Target, a bacterial archease domain-containing protein: MSANIEPIDHDADAGFEITADSLPELFRAAALGMLDIILDRRKLESRTTRLVAVENESADLLLVDFLSEILSVVQGDRFGMFDIEMGEVTEKLAIAEVSGQRGIPMDAVKTEIKQVTYHQLKTEKNKTGQWVARVIFDL

Starting nanobody: DVQLQESGGGLVQAGGSLRLSCAASGSDFDFKITGWWRQAPGKEREFVARILSDGSTGLADSVKGRFTISIDSAENTLALQMNRLKPEDTAVYYCFALDDSSYWGQGTQVTVSS

Here is the predicted structure of the unmutated complex.
Amino acid sequence: MSANIEPIDHDADAGFEITADSLPELFRAAALGMLDIILDRRKLESRTTRLVAVENESADLLLVDFLSEILSVVQGDRFGMFDIEMGEVTEKLAIAEVSGQRGIPMDAVKTEIKQVTYHQLKTEKNKTGQWVARVIFDL
Amino acid sequence: DVQLQESGGGLVQAGGSLRLSCAASGSDFDFKITGWWRQAPGKEREFVARILSDGSTGLADSVKGRFTISIDSAENTLALQMNRLKPEDTAVYYCFALDDSSYWGQGTQVTVSS
């Protein structure tokens, strides 16, 4: 049970590819990878929790919606997100408990992401039975 | 605001059954998503089961075949029927609900003795 995350070569954007043994591991790794682009989580505390959930028609669209919801909670609601515990994750539903703090200290902010893109989006099971995803962010 | 309150926890021998209930004040149980998480001492909170507004259900692999989640329309409560309980089911069980906001209950203790 593991996930591996690799940065993608790019011009002005950020992104990564993930290989994971399961959908929950894939989604958690993607969310934490995105959080590490935008926040220094070492500067945050786990004081409160929220639930996030998304539904969509396919794993690709679901992952984008999930990351976009996480992004909205962090950047829109100014929630200093420290960690994520996945609940149920299928190809059409993802539920997570996110933990962190209200407010983001100035020294915890690294980079702003404008949006999660559909560019070169990939979320699929490979021939060895692992889940593989590619996600690119617009900075 | 919605307030959630669990009931039905207690001590039970392994192999036994319990039925948890969750009541909402200020709302009917017609949330987008509602269900149960649990937390054993010293462990992270763990998803147990959910039911969607369309009535579809989902359960964690560890409880499939033993637990059933439902909404009791007559009592306006969420229920978790727990059968064939194991010591590893020992935890505080939290009701949750999600619409635009998320809501948690205070939790009810379930203890399964061997």
């Amino acid at each position: 049970m593991s996930a591996n995350i690799e940065p993608i070569d790019h011009d002005a954007d950020a992104g990564f590819e993930i290989t994971a043994d399961s959908l929950p591991e894939l989604f958690r790794a993607a969310a934490l990878g995105m959080l590490d682009i935008i926040l220094d989580r070492r500067k945050l505390e786990s004081r409160t929790t929220r639930l996030v959930a998304v539904e969509n028609e396919s794993a690709d669209l679901l992952l984008v919606d999930f990351l976009s919801e996480i992004l909205s909670v962090v950047q829109g609601d100014r929630f200093g997100m420290f960690d994520i515990e996945m609940g149920e994750v299928t190809e059409k539903l993802a539920i997570a408990e996110v933990s962190g703090q209200r407010g983001i200290p100035m020294d915890a902010v690294k980079t702003e992401i404008k949006q999660v893109t559909y560019h070169q989006l990939k979320t699929e099971k490979n021939k060895t039975g692992q889940w593989v995803a590619r996600v690119i962010f617009d900075l | 605001d919605v307030q959630l309150q669990e009931s039905g926890g207690g001590l039970v021998q392994a192999g036994g059954s319990l039925r948890l209930s969750c009541a909402a004040s200020g709302s009917d149980f017609d949330f987008k998503i509602t269900g149960w998480w649990r937390q054993a001492p010293g462990k992270e909170r763990e998803f147990v089961a959910r039911i969607l507004s369309d009535g579809s259900t989902g359960l964690a692999d560890s409880v499939k075949g033993r637990f059933t989640i439902s909404i009791d329309s007559a009592e306006n409560t969420l229920a978790l029927q727990m059968n064939r309980l194991k010591p590893e089911d020992t935890a505080v069980y939290y009701c949750f609900a999600l619409d635009d906001s998320s809501y948690w209950g205070q939790g009810t203790q379930v203890t399964v003795s061997s």

The site lies on target strands, where Leu51, Ala53, Leu93 and Ile95 offer nonpolar surface alongside acidic Glu55, Glu88 and Glu97. All structures and binding changes here are computed, not measured.

Numbering runs sequentially along each chain, without an antibody scheme. Below, residues belong to the binder unless marked as the target's. Each candidate is built on and compared with the reference, the best design so far.

## Candidate 1

Q: How does predicted affinity change with p.Ser101Asp and p.Ser102Pro?

A: Predicted affinity falls. In CDR3, Pro102 still rests against target Leu51 but loses serine's hydrogen bond to that backbone, a possible cost. Ile33 also leaves target Ile95. Position 101 makes no lasting contact either way.

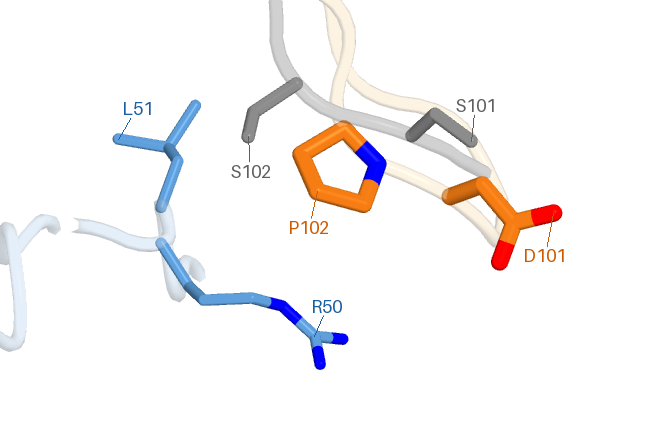
Mutations p.Ser101Asp and p.Ser102Pro with target Arg50 and Leu51 (old side chains gray, new orange, target blue). In every panel, a dashed line is a polar contact in that particular model; the text counts only contacts that most of the models share.

## Candidate 2

Q: What binding outcome is expected from p.Leu52Ile and p.Ser102Ala?

A: Binding is likely much impaired. CDR2 position 52 stays peripheral, while Ala102, lacking a hydroxyl, meets target Leu51 without the hydrogen bond. Ile33 loses packing against target Ile95, and Trp104 against target Glu97, suggesting wider loosening.

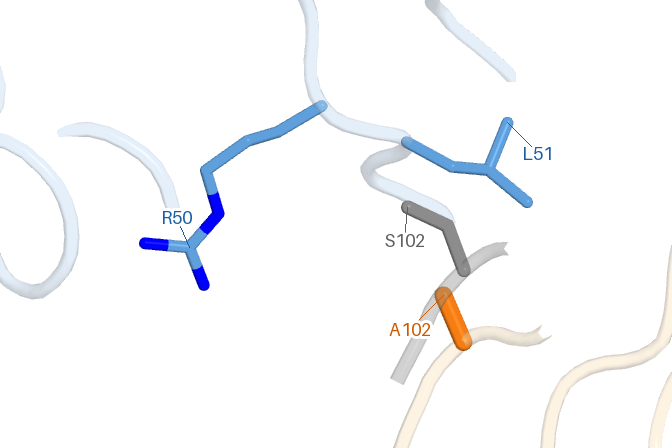
Mutation p.Ser102Ala with target Arg50 and Leu51.

## Candidate 3

Q: Would p.Arg50Lys strengthen the grip?

A: No, the predicted grip is far weaker. In CDR2, Arg50 forms a salt bridge with target Glu88 and lies against target Leu93 and Ile95. The lysine variant cannot be placed reliably. Since the charge is kept, arginine's reach and flat guanidinium group probably matter.

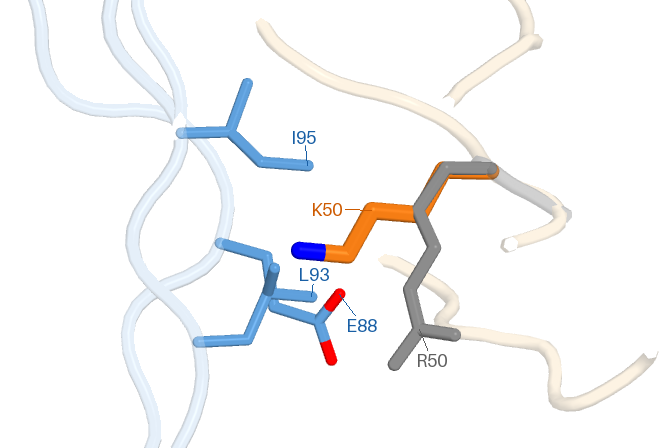
Mutation p.Arg50Lys overlaid on the reference pose, with target Glu88, Leu93 and Ile95.

## Candidate 4

Q: What happens to predicted affinity with p.Phe96Val and p.Leu98Met?

A: Predicted affinity falls sharply. Both original CDR3 residues cover target Leu51, and Leu98 also reaches target Ala53. The variant has no dependable pose. Smaller valine or more flexible methionine may fit this patch poorly.

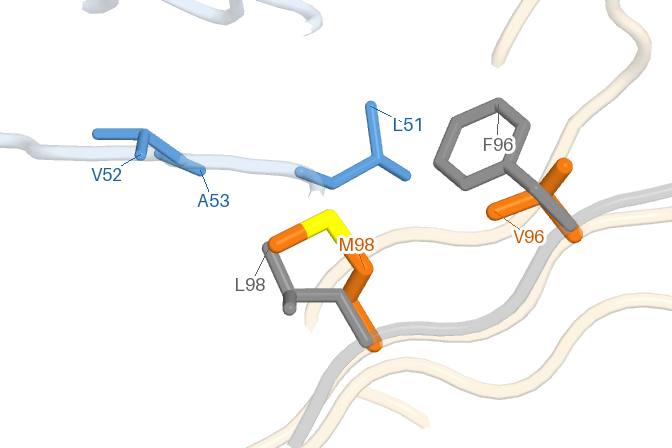
Mutations p.Phe96Val and p.Leu98Met with target Leu51, Val52 and Ala53.

## Candidate 5

Q: How is p.Phe96Leu expected to compare with the reference?

A: Expected binding is much poorer. With the ring against target Leu51 removed, the binder's placement becomes uncertain. Leucine is also hydrophobic, so this lone mutation suggests that phenylalanine's size or shape is needed.

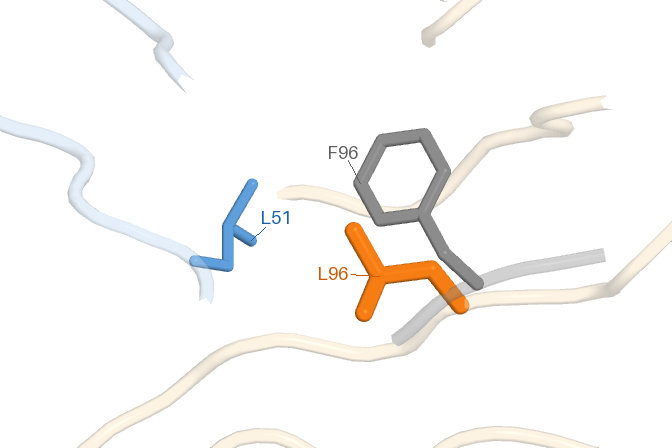
Mutation p.Phe96Leu with target Leu51.

## Candidate 6

Q: Would p.Gly58Gln and p.Ser102Asn tighten binding?

A: No, modelled binding weakens greatly. In the reference, CDR2 Gly58 grazes target Glu88 and Ser102 hydrogen-bonds to the target Leu51 backbone. Glutamine may crowd the interface, but no trustworthy pose emerges and neither mutation is isolated.

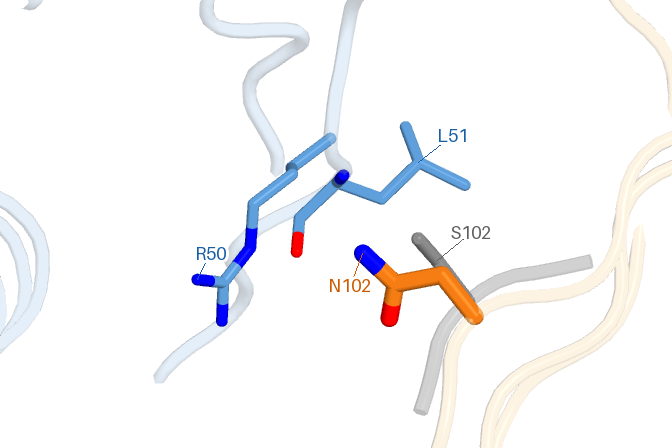
Mutation p.Ser102Asn overlaid on the reference pose, with target Arg50 and Leu51.

## Candidate 7

Q: How does predicted affinity respond to p.Leu98Ile?

A: Predicted affinity rises, and this becomes the reference. Ile98 stays against target Leu51 but gives up target Ala53, and Ile33 eases off target Ile95. These contacts do not explain the gain; perhaps isoleucine's branching near the backbone steadies CDR3.

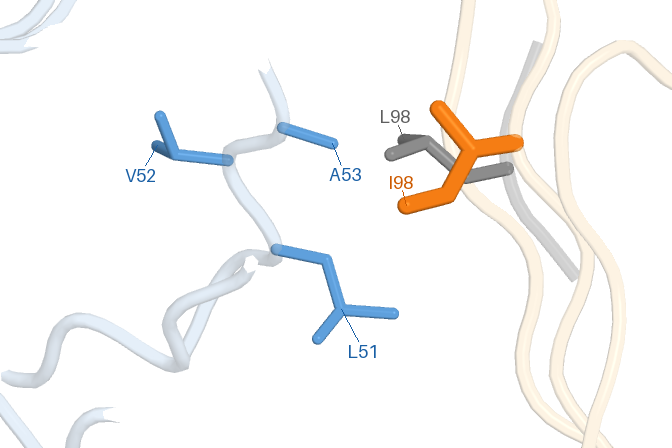
Mutation p.Leu98Ile with target Leu51, Val52 and Ala53.

## Candidate 8

Q: What is the expected outcome of p.Gly58Tyr and p.Phe96Ile?

A: Binding is likely far worse. Bulk replaces the glycine beside target Glu88, the ring on target Leu51 disappears, and the complex cannot be modelled reliably. Either change could be responsible.

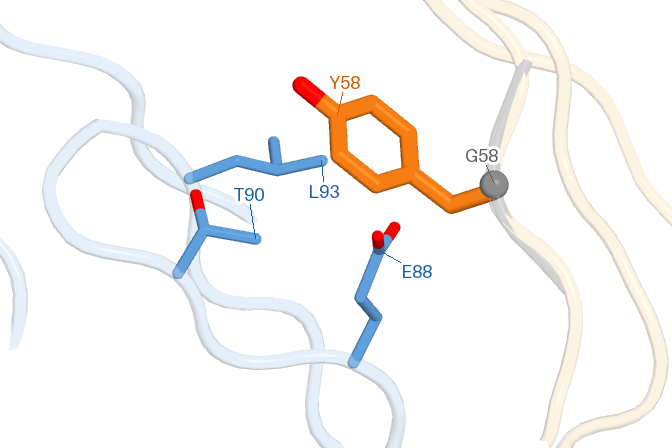
Mutation p.Gly58Tyr overlaid on the reference pose, with target Glu88, Thr90 and Leu93.

## Candidate 9

Q: Would p.Ser102Arg give a firmer hold?

A: No, the predicted hold weakens. In this reference, Ser102 simply rests on target Leu51. Arginine keeps that contact, hydrogen-bonds to its backbone and forms a salt bridge with target Glu69. Repulsion from nearby target Arg50 may outweigh these additions.

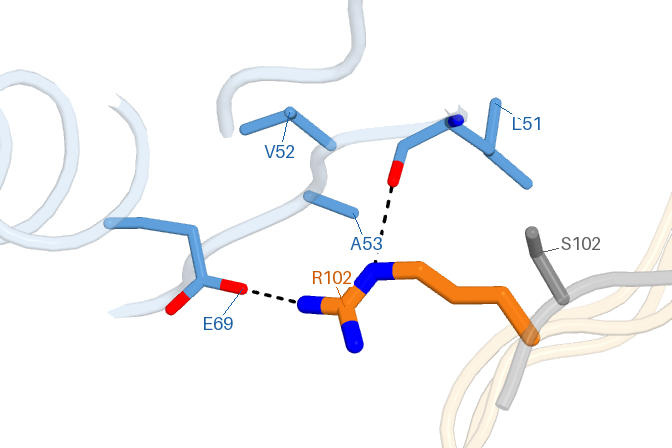
Mutation p.Ser102Arg with target Leu51, Val52, Ala53 and Glu69.

## Candidate 10

Q: What does p.Gly58Glu do to predicted affinity?

A: Predicted affinity drops steeply. Glycine sits close to target Glu88, so glutamate plausibly brings both crowding and charge repulsion, although there is no reliable pose to confirm this.

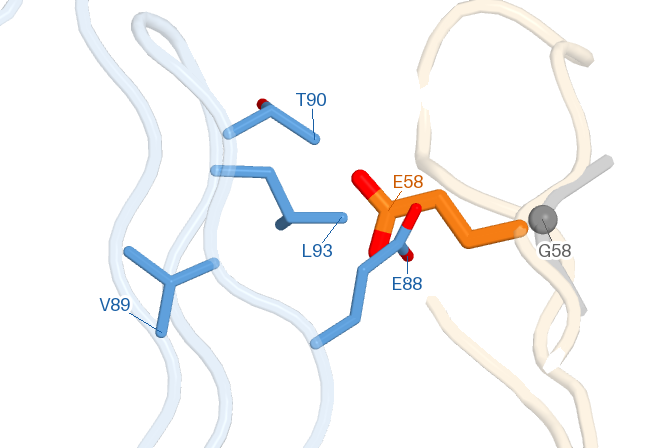
Mutation p.Gly58Glu overlaid on the reference pose, with target Glu88, Val89, Thr90 and Leu93.

## Candidate 11

Q: How are p.Ile33Val and p.Ser102Lys expected to fare?

A: Expected binding is strongly impaired. CDR1 position 33 only skims the target before and after. Lys102 keeps target Leu51, adding target Val52 and a salt bridge with target Glu69. Ile98 gains target Ala53, but Trp37 loses target Leu51. That shift, or positive charge at 102, may be costly.

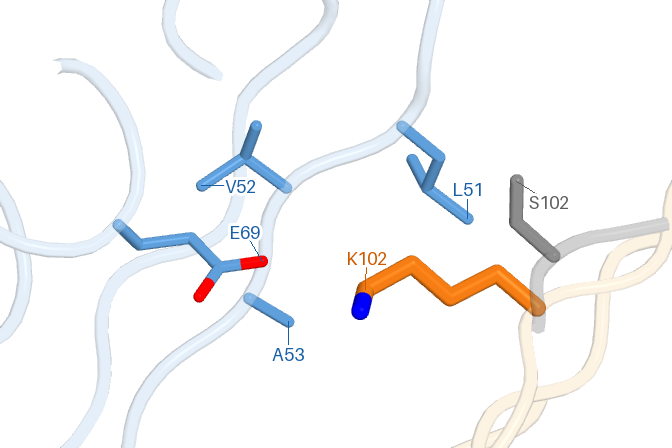
Mutation p.Ser102Lys with target Leu51, Val52, Ala53 and Glu69.

## Candidate 12

Q: Would p.Arg50Lys and p.Leu52Lys strengthen binding?

A: No, computed binding is much weaker. The arginine paired with target Glu88 is replaced, as is the leucine brushing target Glu55 and Leu93, and placement becomes uncertain. Candidate 3 suggests that losing Arg50 could suffice.

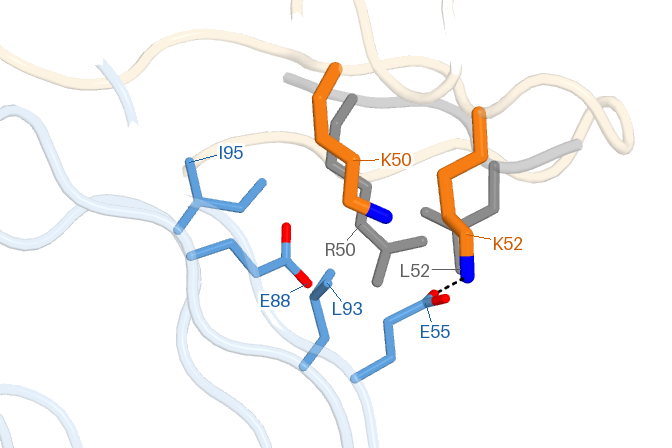
Mutations p.Arg50Lys and p.Leu52Lys with target Glu55, Glu88, Leu93 and Ile95.

## Candidate 13

Q: How does predicted affinity change with p.Lys32Arg and p.Ser102Asp?

A: Predicted affinity rises, and both mutations join the reference. In CDR1, Lys32 has no stable partner, whereas Arg32 forms a salt bridge with target Glu55. Asp102 keeps the packing on target Leu51, hydrogen-bonds to its backbone and pairs with target Arg50. Complementary charge probably helps, though the credit cannot be divided.

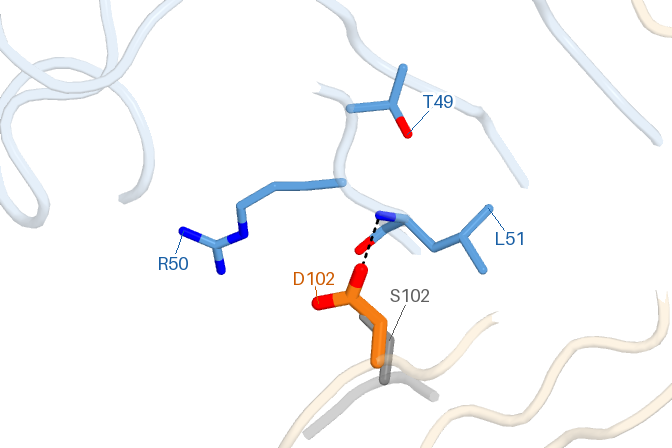
Mutation p.Ser102Asp with target Thr49, Arg50 and Leu51.

## Candidate 14

Q: What outcome is expected from p.Ile33Leu and p.Gly58Asn?

A: Binding is likely much impaired. Ile33 lightly touches target Ala53, Leu93 and Ile95, and Gly58 grazes target Glu88; the variant's contacts are unresolved. Crowding at 58 again fits, but Leu33 may contribute.

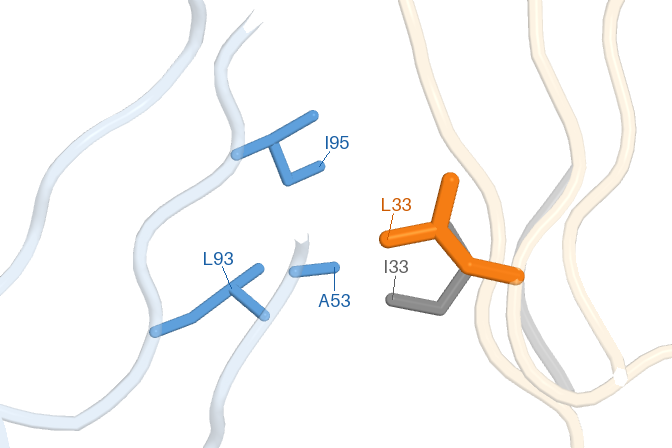
Mutation p.Ile33Leu overlaid on the reference pose, with target Ala53, Leu93 and Ile95.

## Candidate 15

Q: Would p.Ile33Leu and p.Phe96Ile improve the grip?

A: No, the modelled grip is far weaker. Leu33 and Trp37 settle onto target Ile95, Leu52 onto target Leu93, and Ile96 still meets target Leu51. However, Trp37 leaves target Gly87 and Glu97, and Arg32 loses its salt bridge. The new packing seemingly cannot compensate for these losses and the missing ring.

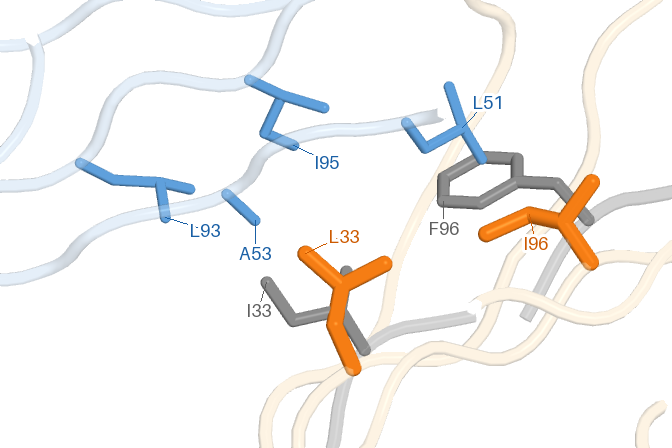
Mutations p.Ile33Leu and p.Phe96Ile with target Leu51, Ala53, Leu93 and Ile95.

## Candidate 16

Q: What happens to predicted affinity with p.Ile33Val and p.Ser53Arg?

A: Predicted affinity rises, and both are carried forward. Val33 nestles against target Ala53, which isoleucine only brushes, while CDR2 position 53 remains without a steady partner. Ile98 gains target Val52 and Trp104 hydrogen-bonds to target Thr49, although Arg32 loses its salt bridge. Smaller valine may allow closer seating here, or Arg53 may attract the acidic surface from afar.

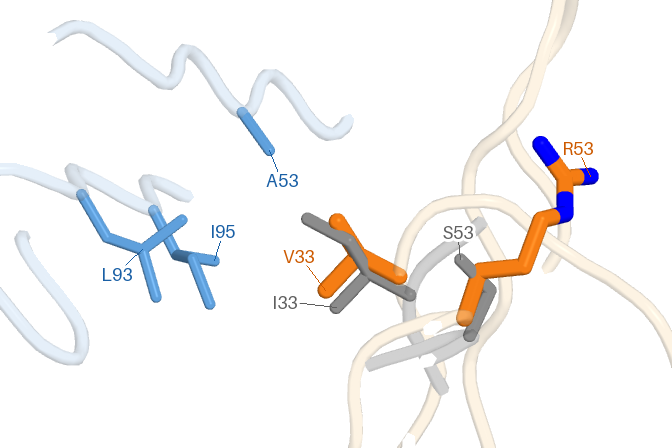
Mutations p.Ile33Val and p.Ser53Arg with target Ala53, Leu93 and Ile95.

## Candidate 17

Q: How are p.Arg32Tyr and p.Ile98Leu expected to compare with the reference?

A: Expected binding is poorer. Tyr32 trades arginine's hydrogen bond to the target Ala53 backbone for packing on target Ala53 and Glu55 and a hydrogen bond to the latter. Leu98 adds target Ala53. Meanwhile, Asp102 loses its salt bridge and Trp104 its bond to target Thr49, which may outweigh the gains.

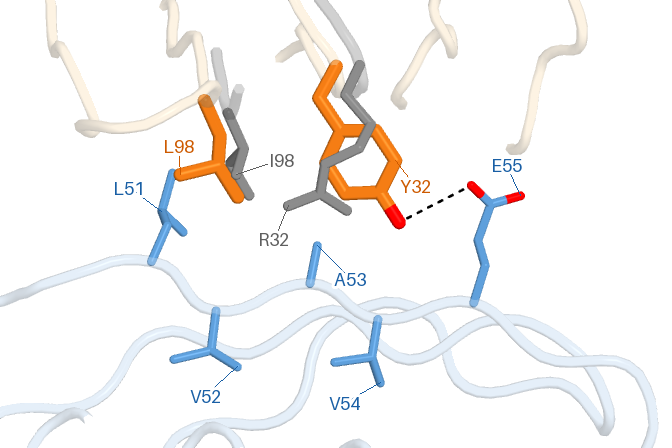
Mutations p.Arg32Tyr and p.Ile98Leu with target Leu51, Val52, Ala53, Val54 and Glu55.

## Candidate 18

Q: Would p.Ser56Asp and p.Ser101Asp strengthen binding?

A: No, predicted binding stays roughly where it is, and the reference stands. Neither position, in CDR2 and CDR3 respectively, engages the target steadily before or after, which probably explains the tolerance.

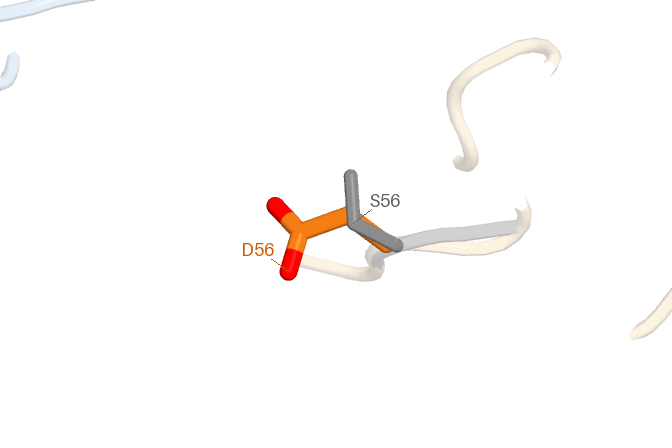
Mutation p.Ser56Asp, with no target residue near enough to draw.

## What this target wants

The best design is candidate 16, carrying p.Lys32Arg, p.Ile33Val, p.Ser53Arg, p.Leu98Ile and p.Ser102Asp. It is predicted to bind far better than the start, with a confidently modelled interface.

Final sequence: DVQLQESGGGLVQAGGSLRLSCAASGSDFDFRVTGWWRQAPGKEREFVARILRDGSTGLADSVKGRFTISIDSAENTLALQMNRLKPEDTAVYYCFAIDDSDYWGQGTQVTVSS

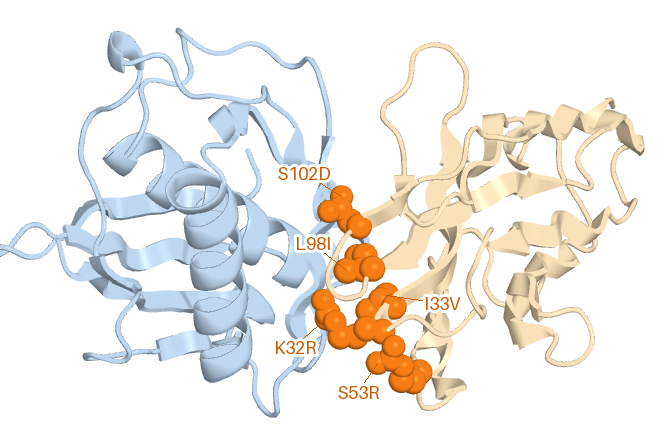
The final complex, with the target pale blue, the binder pale orange and side chains differing from the start as orange spheres.

The predictions favor a hydrophobic cluster around target Leu51: aromatic Phe96, β-branched Ile98, and framework Trp37 and Trp104. Framework Arg45 pairs with target Glu97, and Phe47 covers target Gly87 and Glu88, though no framework position is tested. Arg50 supplies both charge for target Glu88 and packing for target Leu93 and Ile95.

Around this core, they favor acidic Asp102 facing target Arg50, compact Val33 on target Ala53, and Arg32 hydrogen-bonding to that residue's backbone. Each of these, like Arg53, is gained only as part of a pair.

They disfavor lysine at 50, aliphatic replacements at 96, positive charge at 102, and every tested replacement for Gly58, although only glutamate is tried there alone. Extra contacts do not by themselves improve predicted binding, so check what each mutation disturbs elsewhere.